Designing a minibinder for a Rickettsia PIN domain protein

The target was a PIN domain protein from Rickettsia, possibly a single domain of the full protein. Its site spanned several helices and adjoining loops, where aromatic and aliphatic side chains lay among charged residues and exposed backbone.

Target sequence: MIGIDTNILVRYLTEDDLVQSVKATELIKKYFGQENSIFINNIVICELVWVLEKGYKYSKEQIIMVLKEIFSTVEFSFENQQILWLSILEYETHKTDFLIF

Starting minibinder, 76 residues: QREHAVSLIHLALMVRALPFKAPKPDASKKEKKKAAKKLLESYRELKKEALEYNPNYKGSSDEEMEKMFLNILFAN

Backbone model:
Amino acid sequence: MIGIDTNILVRYLTEDDLVQSVKATELIKKYFGQENSIFINNIVICELVWVLEKGYKYSKEQIIMVLKEIFSTVEFSFENQQILWLSILEYETHKTDFLIF
Amino acid sequence: QREHAVSLIHLALMVRALPFKAPKPDASKKEKKKAAKKLLESYRELKKEALEYNPNYKGSSDEEMEKMFLNILFAN
């Protein structure tokens, strides 16, 4: 199991920088199909939300879609799966910033 | 509860498709077609990489991924 930081995750997901995105994909492709092989800590999830909102101008609806797909990604492991899901639902139902309980 | 499971490949392609969906109504049909082609090419390359590292890889079928792209890019 490998931990990845926010920069690696963003470059893989968005493919917005040709050189850095290729490097991120080269790292991540080794873990395709390997369940729970990539650890995503809570800080990385919170920073990703901030980057998508402020850096890429995603709407709240789009960010919620991304968060739910991240939660459902079989290769990912989280600090606490139940707390993460509850935090996503809270974000969806209230006019608050994203926070992990 | 984790009721739905997706692949890391599916995640990236969904994220890359989202900017072409509302609320950006300015994306032309031509721009959406170009994006769909790029997404399909990216899917095939990533799936090829996945099979090289894991010969038993069972990601979404090409048809399932194509339906996902069409739903994101062209259904309003």

All structures, and every gain or loss in binding, came from prediction rather than experiment. Each mutant was made from the best design so far, called the template, and compared with it. At the start, the binder's first helix lay across target Y12, L13 and V66, its N-terminal loop paired with the backbone of target S72 and V74, and its second helix covered target F32.

The first mutant, A12R+L46D, ranked far lower than the starting design. Binder A12 had fitted against target Y12 and L13, and binder L46 against target F32. The mutant could not be placed reliably on the target. Both changes put charge into nonpolar contacts, so either could have been responsible.

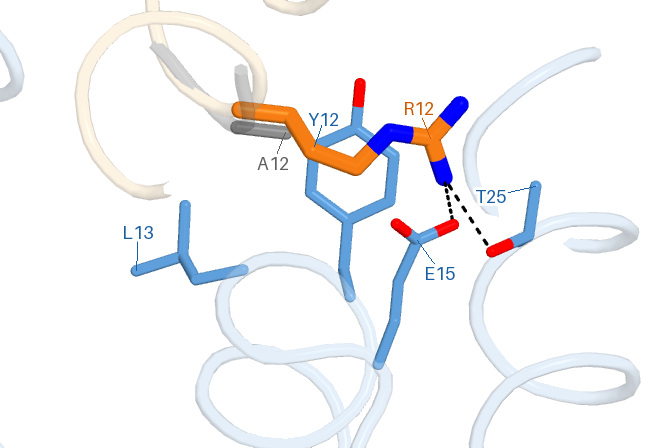
A12R, with the old side chain in gray, the new one in orange, and target Y12, L13, E15 and T25 in blue. In every panel, a dashed line is a polar contact in that particular model; a bond that most other predictions lack is treated as absent in the text.

R2Q+A12L was predicted to impair binding severely. Binder R2 had only brushed the region around target F71, and again no dependable complex emerged. Leucine kept position 12 nonpolar, so a lack of room beside target Y12 and L13 could account for both replacements of the alanine, although neither was tested alone.

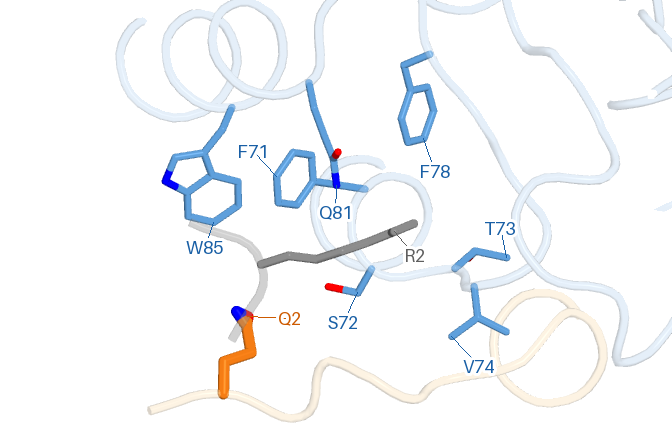
R2Q laid onto the earlier design's pose, near target F71, S72, T73 and Q81.

For I9F+R16I+L18F, predicted affinity was far lower. Binder R16 had formed a salt bridge with target E15 and hydrogen bonds to the backbone of target Y12 and L13, which an isoleucine side chain cannot do. The phenylalanines added bulk where I9 had met target F32 and L18 had met target M65. The binding mode was uncertain, and these possible costs could not be separated.

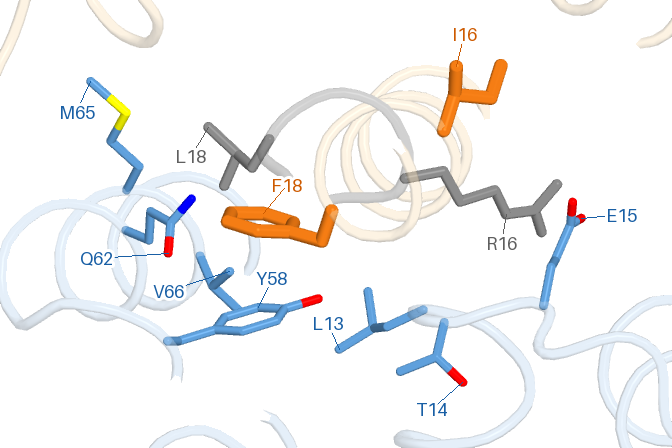
L18F and R16I, with target L13, E15, Y58, Q62 and M65.

L11F+L18M was computed to be unfavorable. In the first helix, F11 kept the leucine's partners, target L13, E69, I70 and F76, and added V66. M18 touched more of the target but lost a backbone hydrogen bond to its Q62. Binder L8, A12 and V15 each gave up a contact, suggesting that the new side chains disturbed the seating of the helix.

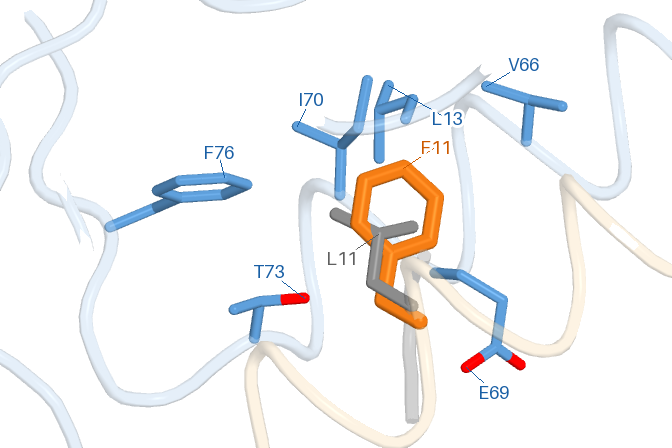
L11F among target L13, V66, E69, I70 and F76.

E3P+P19N was predicted to improve binding and became the template. In the N-terminal loop, P3 rested on target F71, whereas the glutamate had had no stable partner. In the first helix, N19 kept the contact with target Y58, added a hydrogen bond to it and reached target Y56. An amide suits the polar edge of a tyrosine, and removing a proline may also have eased the helix, but the gain belonged to the pair.

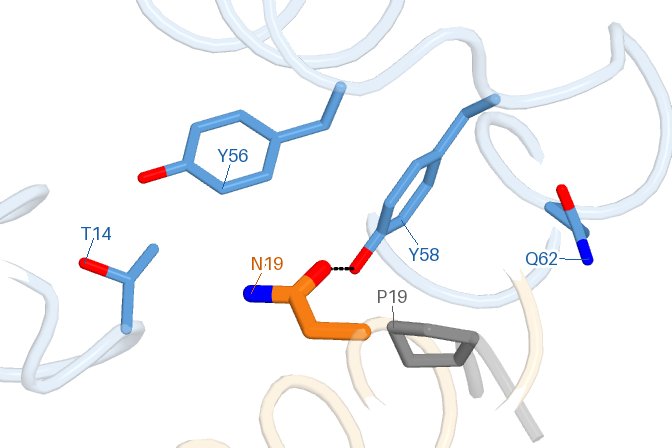
P19N beside target T14, Y56, Y58 and Q62.

L8K+R16F ranked far below the new template. At the start of the first helix, L8 had nestled among target Y12, I28, F32 and F76, a hydrophobic patch poorly suited to lysine. Phenylalanine at position 16 could not replace the arginine's salt bridge or hydrogen bonds. Both explanations were inferred from the template, since the mutant had no trustworthy placement.

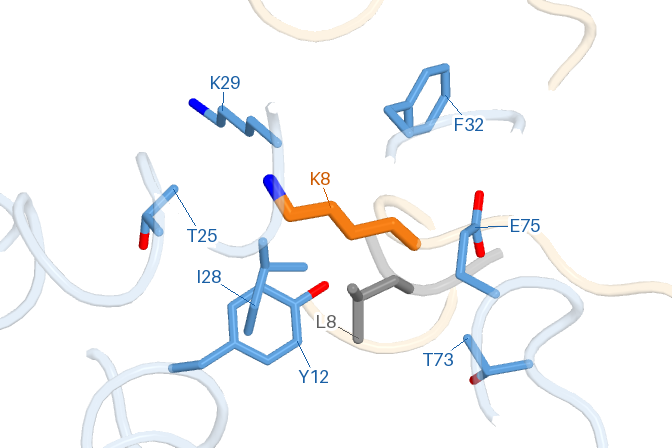
L8K with target Y12, I28, F32, T73 and E75.

Predicted affinity was lower for V6A+L8F. Binder A6 preserved the backbone pairing with target S72 and V74 but no longer touched target E69. F8 reached further into the hydrophobic patch, to target I4, L9 and I38, while binder L46 left target F32 and binder H10 lost its hydrogen bond to target E69. The ring may have gained its contacts at the expense of the surrounding fit.

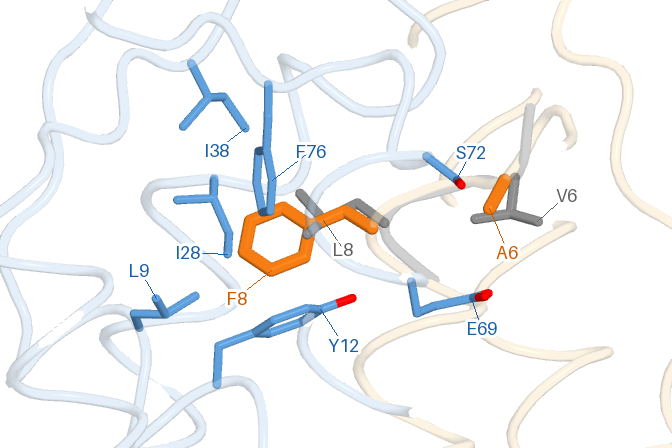
L8F and V6A, with target L9, Y12, I28, I38, E69 and S72.

V6R+P23R was computed to be favorable, and both changes were carried forward. Binder R6 retained the loop's backbone pairing and formed a salt bridge with target E69. R23, further along the first helix, only grazed target D16 and Y56, and binder R2 picked up target Q81. Positive charge near acidic target residues was a plausible source of the gain.

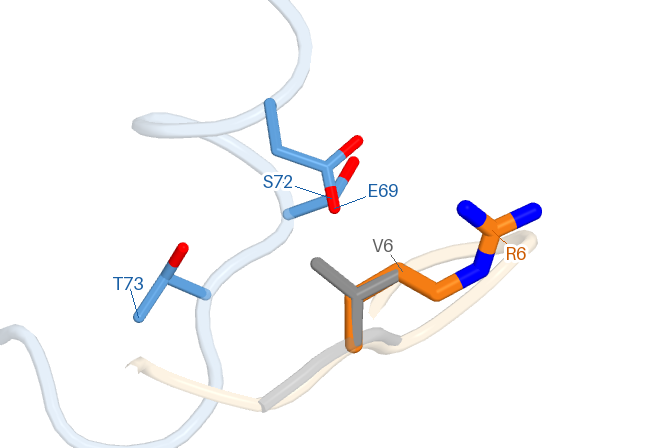
V6R next to target E69, S72 and T73.

L13F+M14Y+A22V ranked higher and became the template. Binder Y14 covered target M65, V66 and E69, where methionine had reached only M65 and E69. V22 settled against target K57 and Y58, whereas alanine had scarcely met target Y56. Binder F13, like the leucine before it, made no lasting contact. Fuller coverage by the first helix probably outweighed the packing lost at binder R6, H10 and L18, and the new proximity of binder E49 to the like-charged target E26.

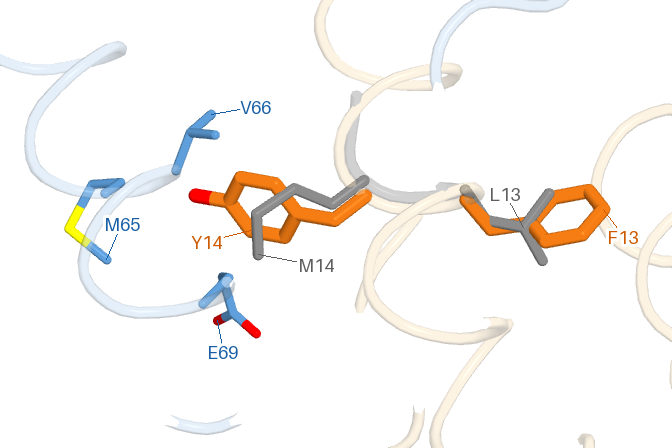
M14Y and L13F, with target M65, V66 and E69.

R2P+K21L+Y53I left predicted affinity about the same, and the template was kept. By now binder R2 made hydrogen bonds to target N36 and to the backbone of target F71, T73, V74 and F76, all of which proline gave up. L21 lightly touched target Q62, and I53 kept target K29 but lost K30. The contacts did not explain why losing so much cost so little.

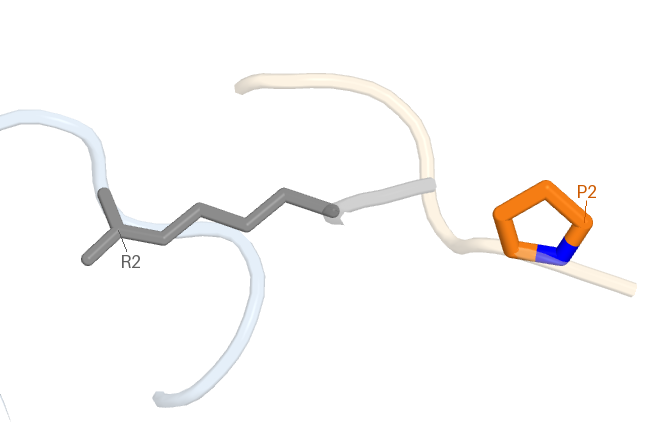
R2P, with the old binder laid onto the new pose and no target residue close enough to be drawn.

N19D+Y53V was computed to be neutral and was not adopted. Binder D19 still formed a hydrogen bond with target Y58, though it no longer packed against that ring or target Y56. In the second helix, V53 held target K30 and released K29. Both positions appeared to tolerate some loss of packing.

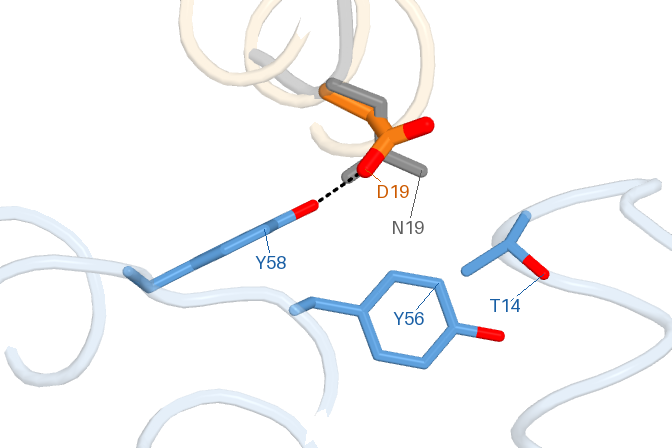
N19D beside target T14, Y56 and Y58.

P3L+N54Y ranked about level with the template, which stayed in place. Binder L3 lost the proline's contact with target F71, and neighboring R2 shed part of its hydrogen bonding. In the loop after the second helix, Y54 traded a hydrogen bond to the backbone of target F32 for contact with target G33. These peripheral interactions may have mattered little, or may have offset each other.

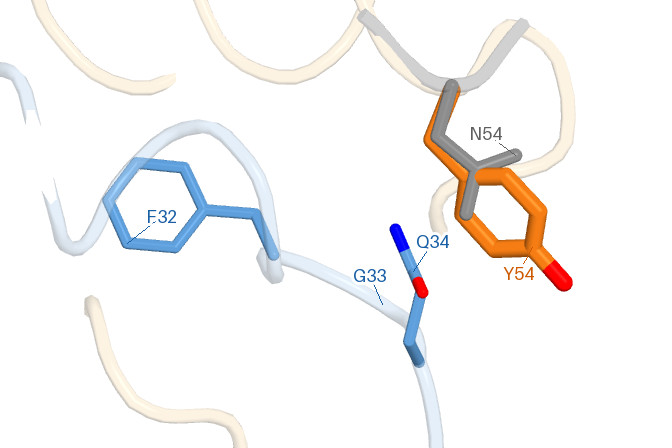
N54Y near target F32, G33 and Q34.

Y53W+N54D had no clear effect on predicted binding and was set aside. Despite its size, W53 only skimmed target K29 and K30, against which the tyrosine had packed, and D54 lost the hydrogen bond to target F32. This again suggested that the end of the binder's second helix contributed little.

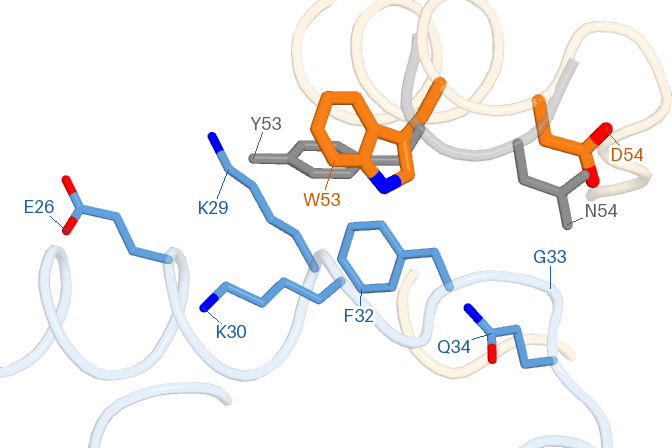
Y53W and N54D, with target K29, K30, F32 and G33.

S7V+L18N was computed to be strongly unfavorable. Loop position 7 made only glancing contact near target T73 and E75 with either side chain. N18 stayed against target Y58 and replaced packing on target Q62 with a hydrogen bond, while binder V15 lost target V66. Asparagine is more polar than leucine and a poorer helix former, which may have mattered, but the modest shifts in contact did not fully explain so large a drop.

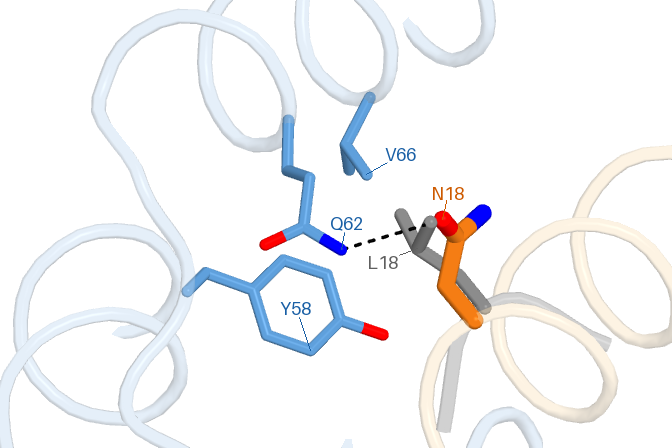
L18N among target Y58, Q62 and V66.

With R6A+I9Y, predicted affinity was much lower. Binder A6 kept its backbone pairing with target V74 but not with S72, and binder R2 lost some hydrogen bonds. Y9 made a backbone hydrogen bond to target Y12 but abandoned the isoleucine's packing on target F32. A loosened loop and poorer cover for that ring were both possible causes.

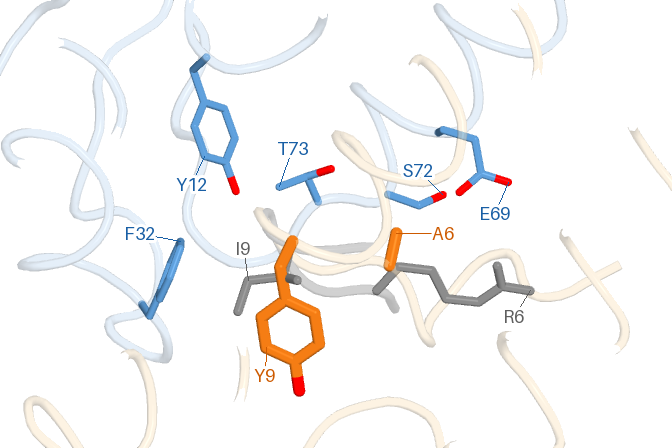
R6A and I9Y, with target Y12, F32, E69 and S72.

R6T+L8R was predicted to impair binding greatly. Binder T6 maintained the backbone pairing. R8 found a hydrogen bond to the backbone of target I28 but lost target T73 and F76, and binder A12, Y14 and V15 each lost a contact further along the helix. As with lysine, charge in the hydrophobic patch was the likelier problem, though it was not isolated.

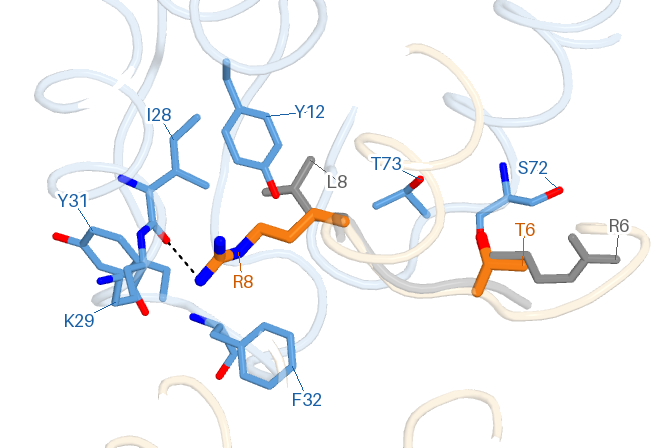
L8R and R6T, with target Y12, I28, F32, S72 and T73.

R2F+Y14H+A50T ranked far lower. Binder F2 exchanged the arginine's hydrogen bonds for contact with target W85 while staying on F71. H14 touched only target E69, leaving M65 and V66. T50 remained on target F32, but binder Y57 slipped off that ring and binder A12 lost target L13. Since R2 had been replaced earlier without a net cost, the smaller ring at 14 or the branched side chain at 50 seemed the more probable cause.

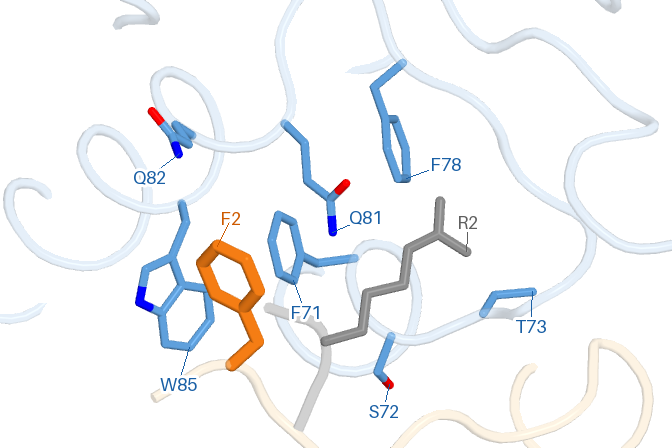
R2F near target F71, F78, Q81 and W85.

The best design overall carried E3P+V6R+L13F+M14Y+P19N+A22V+P23R. It ranked far higher than the start, and its interface was predicted with confidence.

Final sequence: QRPHARSLIHLAFYVRALNFKVRKPDASKKEKKKAAKKLLESYRELKKEALEYNPNYKGSSDEEMEKMFLNILFAN

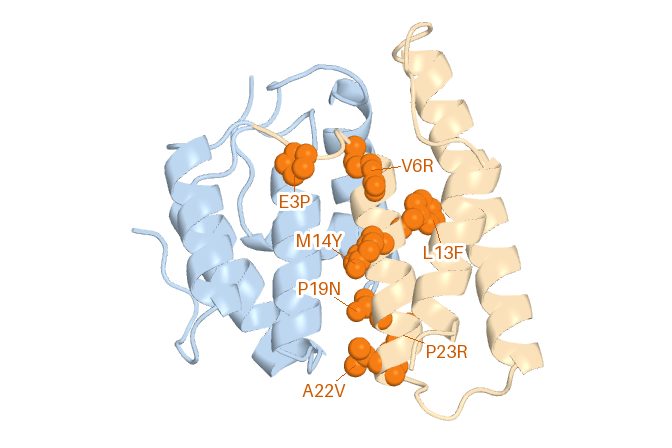
The final complex, with the target in pale blue, the binder in pale orange and the side chains that differ from the start as orange spheres.

The predictions favored a binder whose first helix presented a closely fitted nonpolar face. That meant leucine at 8 for the patch of target Y12, I28, F32 and F76, aliphatic residues at 9, 11, 15 and 18, and alanine at 12. Tyrosine at 14, over target M65 and V66, and valine at 22, against target K57 and Y58, extended this face. Around it they favored arginine at 16 for target E15, a hydrogen-bonding residue at 19 for target Y58, and backbone pairing of position 6 with target S72 and V74. Arginine did well at 6, although its salt bridge was absent from the final model. Binder L46, A50 and Y57 covered target F32, while positions 2, 3, 21, 53 and 54 accepted at least some substitutions.

Because changes were always made in groups, the warnings were inferences too. The predictions argued against charge at binder positions 8 and 46, extra bulk at 8, 9, 11 and 12, smaller polar residues at 14 and 18, and hydrophobic replacements for R16. A larger side chain with more contacts was no advantage in the models when the rest of the helix lost its fit.